Side-chain swaps in a nanobody against a Bacillus NUDIX hydrolase

A lysine on a loop just ahead of a helix marks this site on the target, a NUDIX hydrolase from an unclassified Bacillus. The starting binder, a nanobody, meets it with aromatic rings and an aspartate. Every structure and outcome described here is computed, not measured.

Target: MNNSIVLVVSVSIIRDEKILMIEENRPFAINKWNFPSGRIEKNEKIIVAAIREVKEETGLDVTLNHTTGVYNFTSDSNDQVILFHFIGEITDAEVNLGEEEIIDFKWINSAAILAMSDETLRNAKVIKQITNNILHKNFFSTAIFNKELLLH

Starting nanobody: DVQLVESGGGLVQAGGSLRLSCAASGFTEDIFYSYWGRQAPGKGREWVSGIDDDSGDTAYASSVKGRFTISRDNAKNTLYLQMNNLKPEDTALYYCVKIAVDTSSSGRDARYFPYWGQGTQVTVSS

Co-folded model of the target and the binder:
């Protein structure tokens, strides 16, 4: 559905001061780097969606410990996106890419992400805004996501 | 050790029913949310149905609403999924997930982390 409002979760998984990025091969994101991310499904909790998308795309069991907040932007596909971003950590695991459209991954520090050309990033402005927040430790408690009112 | 063990899967004819169980043991953490997911061959993981561990409120994916019912038996520490009117599209590995939460002593910080079951296969023949 083009030009819709889309609700998205995104997770920056941090290990040894590096952030996991994945390389996508999707419409509007052919050979573009992104954080693990995806749409929130109807009736799905925001926290649940974030954990599910990381597991789906990377095979990792992520612990969500902070948020950098909410990002409202027009995507490369001309949708309005409301993105809920989380900081995550992992205990001990190898990345195991679980989707055909995810073709590579790398662990990369914030400065290097900020130096990447915009053409290599999916929604580069939001990726760099998120990365800048990580660099400056603009973190908020996940407690801002209140215990749910389940949508019936 | 934390364990989530699913059972109740199998082969069933379209239109039939199955009841899945997820027996939980070894948890010392508070549980924020419990849910069933599924993964069809060659497809991504899909959230199916969840239950809020505090309120007991339930939610369902639109693809299963009206056909599946999530429930729990706290005395047995077991989560259930009653699946009725099964369709070939419901064929998948069904797994339970419990999202634990670790809240700081101040109550201002929270960390959410998952425990995953290994799953039980459901196959719906036409």
């Amino acid at each position: 559905m083009n030009n819709s409002i889309v609700l998205v979760v995104s997770v920056s998984i941090i290990r040894d001061e590096k952030i996991l990025m994945i390389e996508e091969n999707r419409p509007f994101a052919i050979n573009k780097w992104n954080f693990p991310s995806g749409r929130i499904e109807k009736n799905e909790k925001i926290i649940v969606a974030a954990i599910r998308e990381v597991k789906e795309e990377t095979g990792l069991d992520v612990t969500l410990n902070h948020t950098t907040g909410v990002y409202n932007f027009t995507s490369d596909s001309n949708d309005q996106v409301i993105l809920f971003h989380f900081i995550g950590e992992i205990t001990d695991a190898e990345v195991n890419l679980g989707e055909e459209e995810i073709i590579d991954f790398k662990w990369i520090n914030s400065a290097a992400i900020l130096a990447m050309s915009d053409e290599t990033l999916r929604n580069a402005k939001v990726i760099k805004q998120i990365t800048n927040n990580i660099l400056h430790k603009n973190f908020f408690s996940t407690a801002i996501f209140n215990k749910e009112l389940l949508l019936h | 050790d934390v364990q989530l063990v699913e059972s109740g899967g199998g082969l069933v004819q379209a239109g039939g029913s199955l009841r899945l169980s997820c027996a939980a043991s070894g948890f010392t953490e508070d549980i924020f949310y419990s849910y069933w997911g599924r993964q069809a061959p060659g497809k991504g993981r899909e959230w199916v149905s969840g239950i809020d561990d505090d309120s007991g409120d339930t939610a369902y994916a639109s693809s299963v609403k009206g056909r599946f019912t999530i429930s729990r038996d706290n005395a047995k520490n077991t989560l259930y999924l009653q699946m009725n009117n099964l369709k070939p599209e419901d064929t998948a590995l069904y797994y339970c997930v419990k999202i634990a939460v670790d809240t700081s002593s101040s109550g201002r910080d929270a960390r959410y982390f998952p425990y995953w079951g290994q799953g039980t296969q459901v196959t719906v023949s036409s």

Numbering is sequential along each chain rather than by an antibody scheme. The binder's CDR1 faces that lysine, K45, and the target helix bearing I47, V48 and I51, while CDR3 reaches the target strand T63–N65. Each variant is made from, and compared with, the best design so far, called the working design. All swaps are in the binder.

The first variant combines F32→G in CDR1 with Y112→F in CDR3. F32 rests against target K45 and I47; Y112 touches target I47 and T142 and forms a backbone hydrogen bond with L64. The variant underperforms in silico by a wide margin and has no reliable pose. Losing the whole F32 side chain seems the harsher change, but the pair cannot separate the causes.

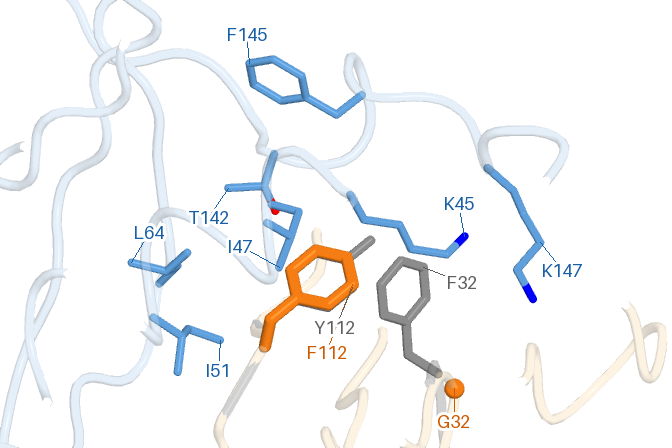
F32→G and Y112→F near target K45, I47 and L64, with old side chains gray, new ones orange and target residues blue. Each close-up shows one of several predicted models, with close polar atoms joined by dashes; some don't hold up in repeat predictions, and the text doesn't count them.

F32→I next alters only the ring lying against target K45 and I47. This variant underperforms in silico. Isoleucine just grazes K45, and the framework's hydrogen bonds to target N43 and E56 disappear. A branched side chain probably covers this patch less well than a flat ring.

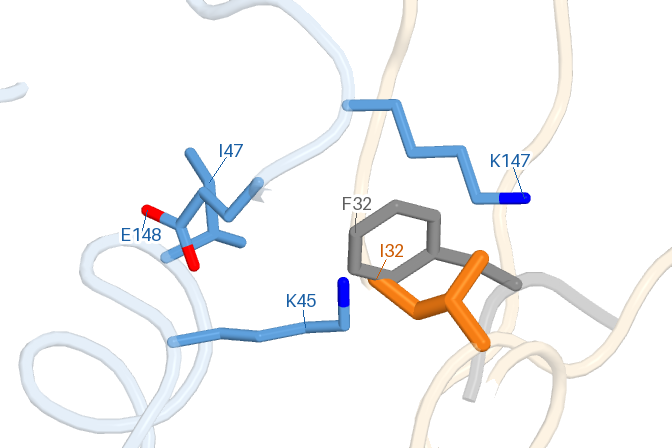
F32→I beside target K45 and I47.

D109→A and F113→S both lie in CDR3, where D109 brushes target S141 and F113 leans on target T63. Together they outperform the starting design in silico and are kept. A109 still only brushes S141, but S113 adds a hydrogen bond to T63, and binder P114 reaches target V62. A small hydroxyl may suit the threonine, although removing the aspartate could matter as much.

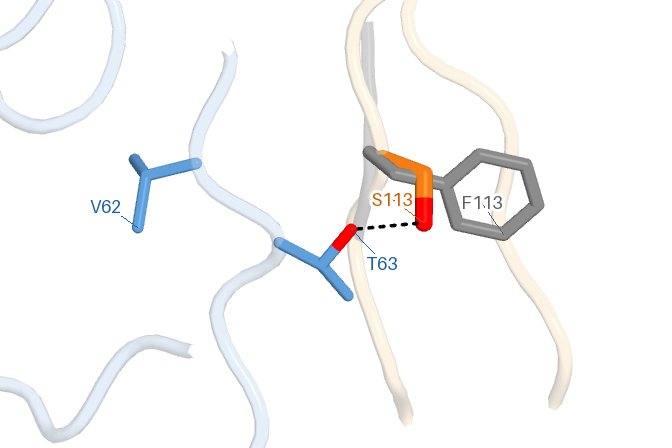
F113→S beside target V62 and T63.

S55→T and D57→V in CDR2 come with S104→T in CDR3. S55 grazes target K147, and the others make no lasting contact. The variant outperforms the working design in silico and replaces it. The new residues touch the target only lightly, but the pose shifts, bringing binder F32 onto target V48 and binder Y33 and Y35 onto target I51. Better hydrophobic seating on the helix may explain the gain, which no single swap can claim.

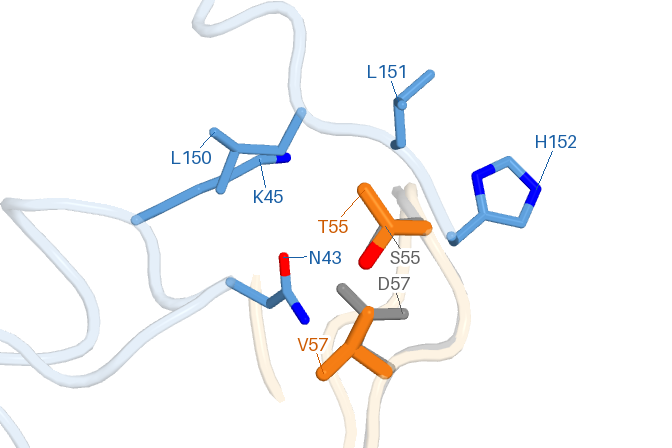
S55→T and D57→V near target N43, K45 and L150–H152, with the old binder laid onto the new pose.

The next variant carries T55→F, V57→L and Y112→N. The CDR2 pair skims the target's C-terminal tail, while Y112 lies against target I47 and L64. It underperforms severely in silico, and its placement is uncertain. Asparagine is probably too small and polar for that hydrophobic spot, though added CDR2 bulk may contribute.

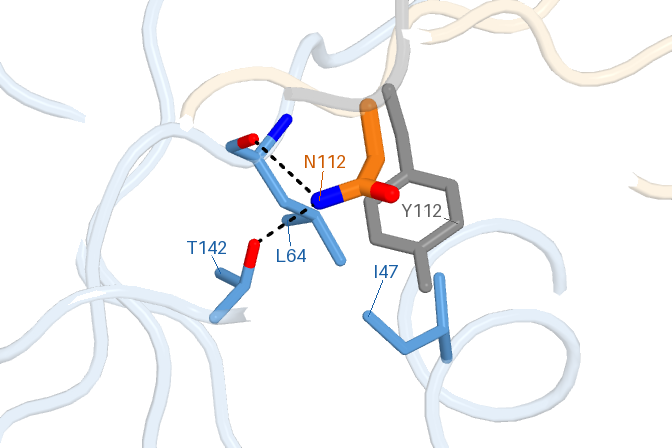
Y112→N near target I47, L64 and T142.

Y33→E is paired with A110→S. Y33 covers target V48 and I51, and the A110 backbone hydrogen-bonds to target T142. In silico, the pair underperforms. E33 forms a salt bridge with target K45 but leaves I51 as the pose shifts, and S110 loses the T142 bond. The new charge pair apparently does not repay those losses.

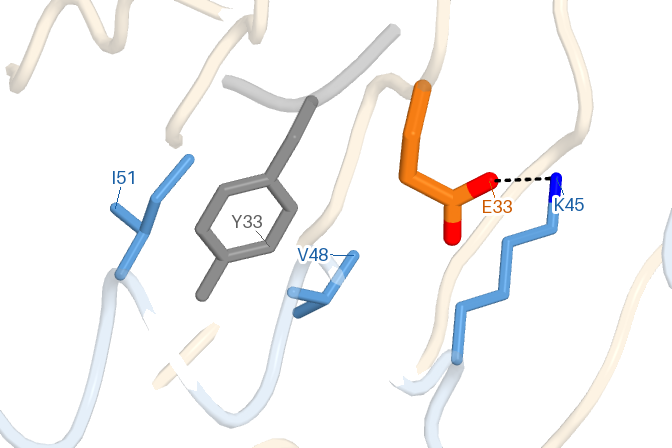
Y33→E near target K45, V48 and I51.

D54→Q and R111→Q replace a CDR2 aspartate salt-bridged to target K45 and a CDR3 arginine lying along target T63 and N65. The variant performs about level with the working design in silico and is not kept. Q54 hydrogen-bonds to K45, while Q111 retains the strand contacts and hydrogen-bonds to N65. Flexible polar side chains seem able to substitute for these charges.

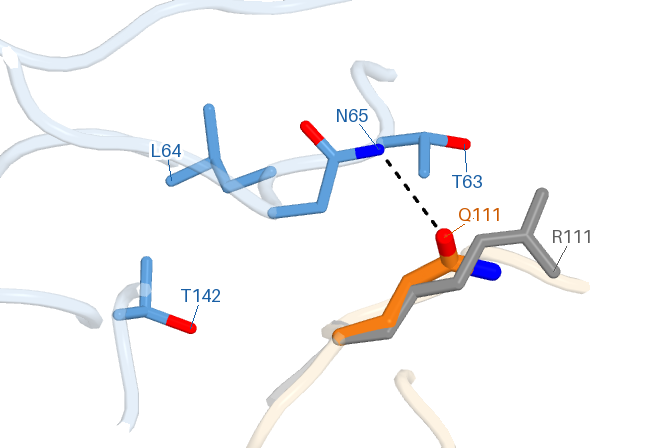
R111→Q beside target T63–N65 and T142.

D30→E in CDR1 and S106→G in CDR3 change residues with no persistent target contact. This variant outperforms in silico and becomes the working design. Neither new residue engages the target, so contacts do not explain the gain.

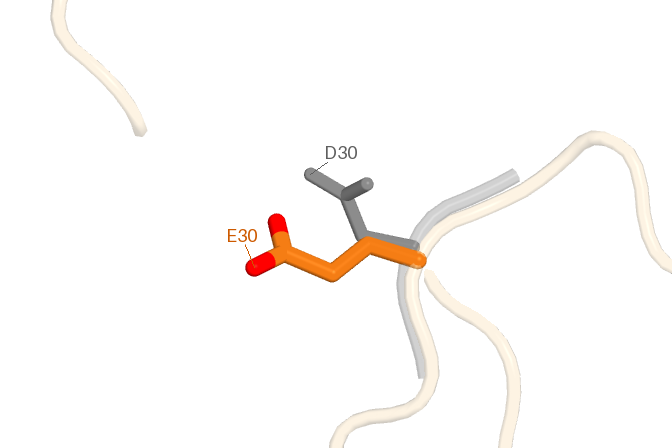
D30→E, with no target residue close enough to draw.

R111→W alone replaces the arginine lying along target T63 and N65. The variant underperforms heavily in silico. Tryptophan keeps only N65, and binder Y33 loses target I51. A rigid, bulky ring probably cannot follow the polar strand as arginine and glutamine do.

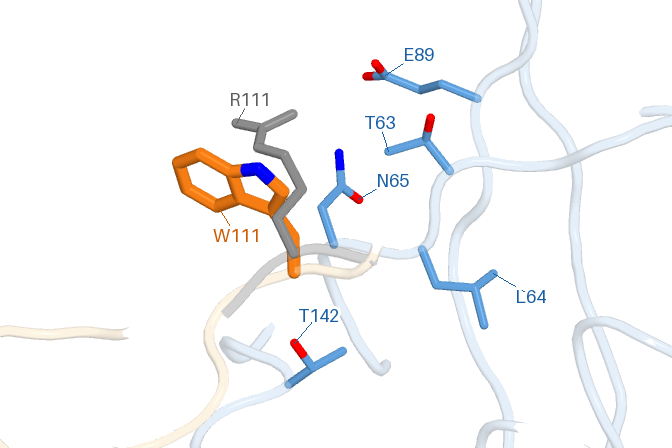
R111→W near target T63, N65 and E89.

R111→W recurs alongside F32→A and A109→E. Here F32 touches target K45, I47 and V48, R111 touches T63 and N65, and the A109 backbone hydrogen-bonds to target T142 and A143. The combination underperforms in silico by a large margin. A32 hardly reaches V48, E109 loses the backbone bonds, and W111 again keeps only N65. Since tryptophan is costly alone, the other swaps' share is unknown.

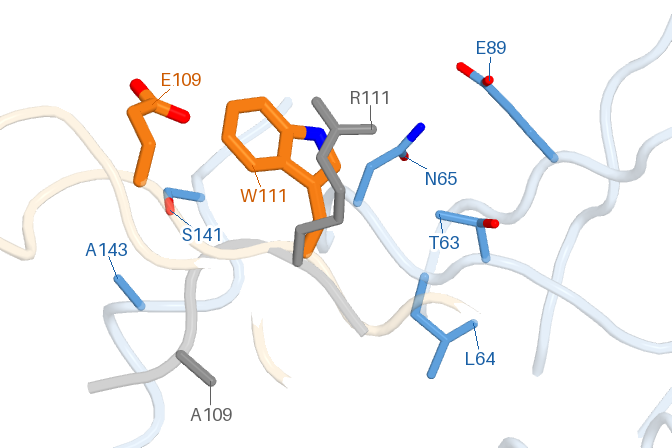
R111→W and A109→E near target T63, N65, S141 and A143.

F32→Y and Y33→R alter the CDR1 pair that covers target K45, I47, V48 and I51. The result underperforms sharply in silico, with no dependable binding mode. Arginine would put a positive charge on hydrophobic surface near target K45 and R52, a plausible cause, though the hydroxyl added to the neighboring ring may also interfere.

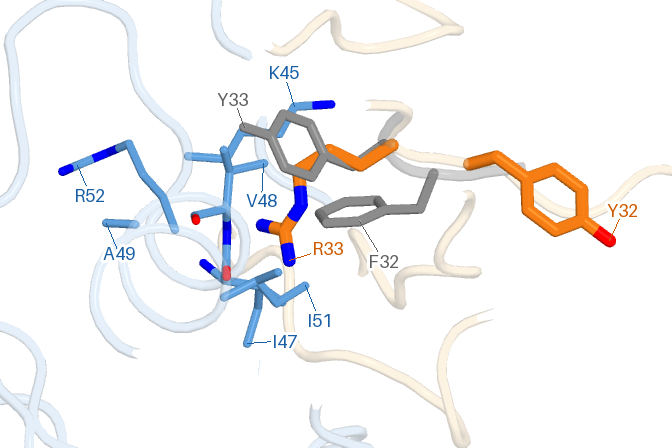
F32→Y and Y33→R near target K45, V48, I51 and R52, with the variant laid onto the earlier pose.

R108→Y and P114→A follow in CDR3. R108 touches target A143 and hydrogen-bonds to N146, and P114 sits against target D61, V62 and T63. In silico, this variant greatly underperforms. Y108 keeps A143 but loses N146, A114 offers only a backbone hydrogen bond to T63, and binder Y112 loses its packing against target L64. Proline may both fill space and hold the loop's shape, but either swap could be responsible.

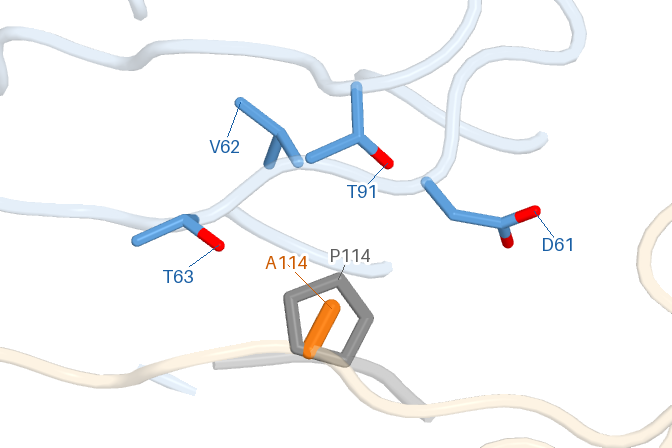
P114→A beside target D61, V62 and T63.

Y35→W is combined with D54→Y. In CDR1, Y35 touches target I51 and K55 and hydrogen-bonds to D61, while D54 pairs with target K45. The variant underperforms far below the working design in silico. The pose shifts, with W35 moving to target V48 and Y54 to target K147 and E148. The larger rings appear to displace the binder at the expense of its polar links to D61 and K45.

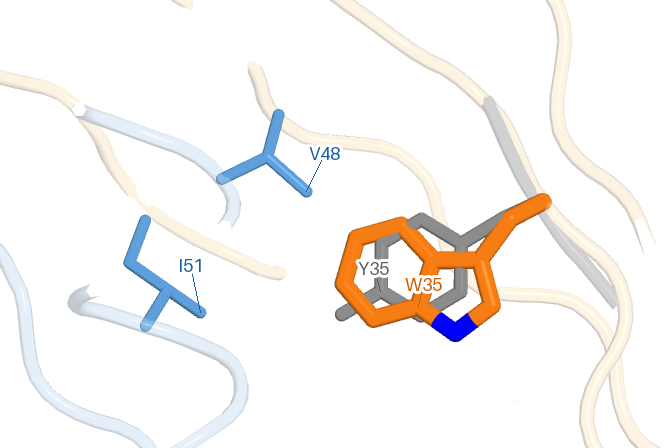
Y35→W near target V48 and I51, with the old binder laid onto the new pose.

Y112→Q and S113→N change adjacent CDR3 residues, the first resting on target I47 and L64, the second now only skimming target T63. They underperform drastically in silico, and no trustworthy pose emerges. As with asparagine at 112, an amide probably cannot replace the ring, though N113 may add to the loss.

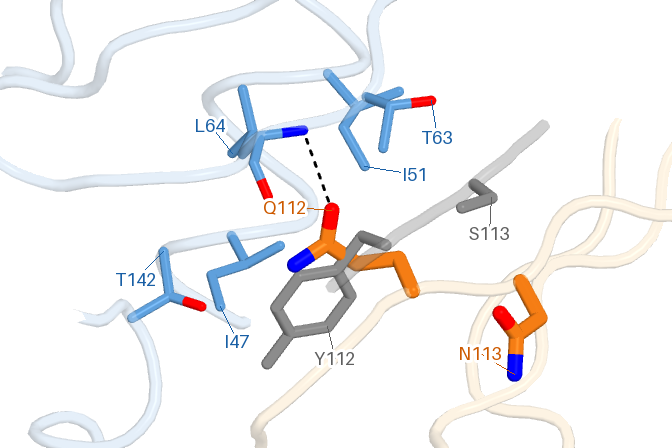
Y112→Q and S113→N near target I47, T63 and L64.

T104→S, A109→D and S113→F restore starting residues. T104 and S113 lightly touch target A143 and T63, respectively, and the A109 backbone bonds to T142 and A143. The variant underperforms in silico by a wide gap. D109 hydrogen-bonds to target S141 instead, F113 leans on T63, and the pose shifts so that binder Y33 and Y35 leave target I51. This suggests that CDR3 influences how CDR1 sits on the helix.

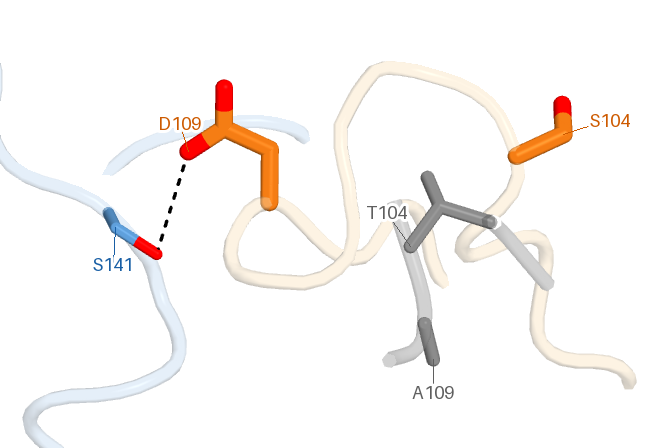
A109→D and T104→S with target S141, the old binder laid onto the new pose.

Y33→M alone replaces the ring over target V48 and I51. It outperforms the working design in silico and is carried forward. Methionine keeps the same partners, so the contacts leave the gain unexplained. Its flexible, nonpolar chain may fit them more closely than tyrosine, without the charge of glutamate or arginine.

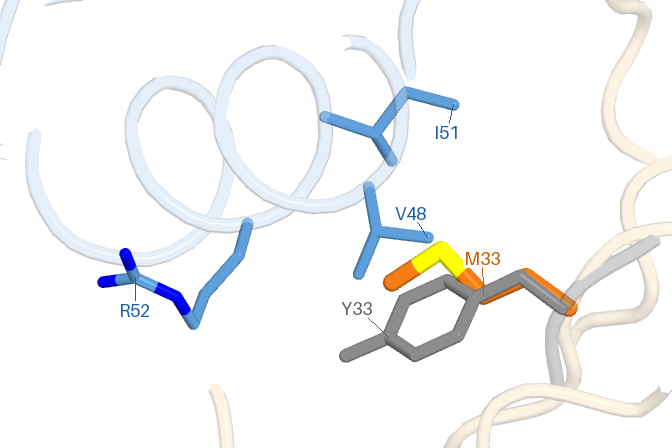
Y33→M beside target V48, I51 and R52.

V57→F accompanies Y112→F. V57 grazes target N43 and L151, while Y112 lies against target I47 and L64 and shares a backbone hydrogen bond with L64. The variant roughly matches the working design in silico and is set aside. F57 gains contact with target E41, N43 and E44, and F112 preserves the tyrosine's contacts. The hydroxyl thus seems dispensable, which points toward F32→G as the first variant's main problem.

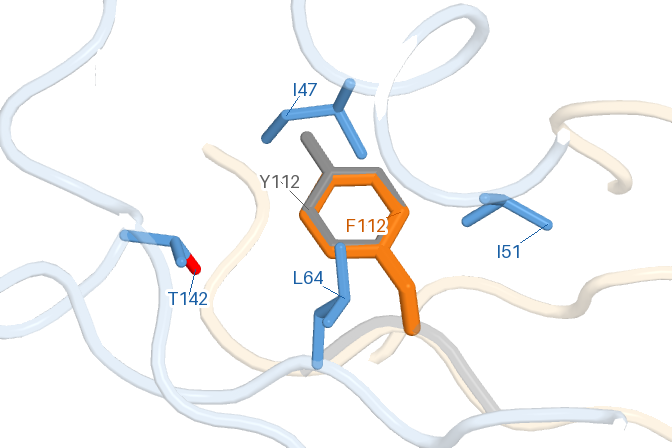
Y112→F near target I47, I51, L64 and T142.

R111→F and Y112→S replace the arginine that touches target T63 and N65 and salt-bridges E89, and the tyrosine against target I47 and L64. This variant underperforms steeply in silico and cannot be placed with confidence. Both swaps resemble earlier costly ones, a ring at 111 and a polar, nonaromatic residue at 112, so either may be to blame.

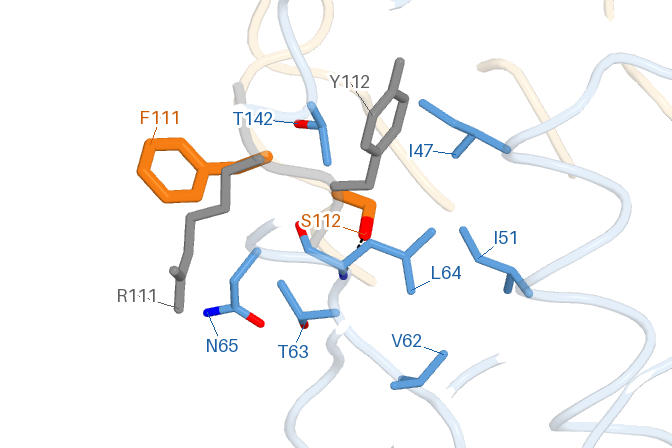
R111→F and Y112→S near target I47, T63, L64 and N65.

The best design overall is the Y33→M variant, which also carries D30→E, S55→T, D57→V, S104→T, S106→G, D109→A and F113→S. It far outperforms the start in silico, and its predicted interface is confident.

Final nanobody: DVQLVESGGGLVQAGGSLRLSCAASGFTEEIFMSYWGRQAPGKGREWVSGIDDDTGVTAYASSVKGRFTISRDNAKNTLYLQMNNLKPEDTALYYCVKIAVDTTSGGRAARYSPYWGQGTQVTVSS

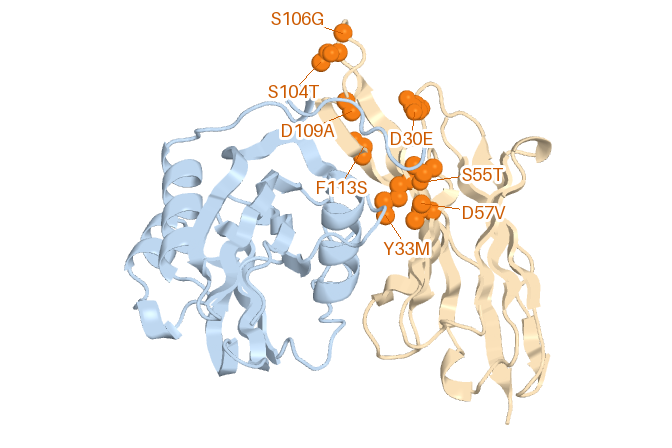
The final complex, with the target pale blue, the binder pale orange and side chains that differ from the start as orange spheres.

The predictions favor hydrophobic cover for target I47, V48, I51 and L64: phenylalanine at binder position 32, methionine at 33, and tyrosine or phenylalanine at 112. Around this core they favor polar partners, with binder D52 and D54 at target K45, binder Y35 at target D61, and binder R108 at target N146. Position 111 appears to want a long, flexible polar side chain along target T63 and N65. The favored CDR3 has small residues at 109 and 113, backbone bonds from A109 and A110 to target T142, and P114 against target D61–T63.

The predictions disfavor isoleucine at 32 and tryptophan at 111, each tested alone. On evidence from combined swaps, they also argue against tiny residues at 32, charge at 33, acids at 109, nonaromatic polar residues at 112, larger rings at 35 and 54, and replacing R108 and P114. An added salt bridge or contact seems to offer little if it draws CDR1 away from target I51.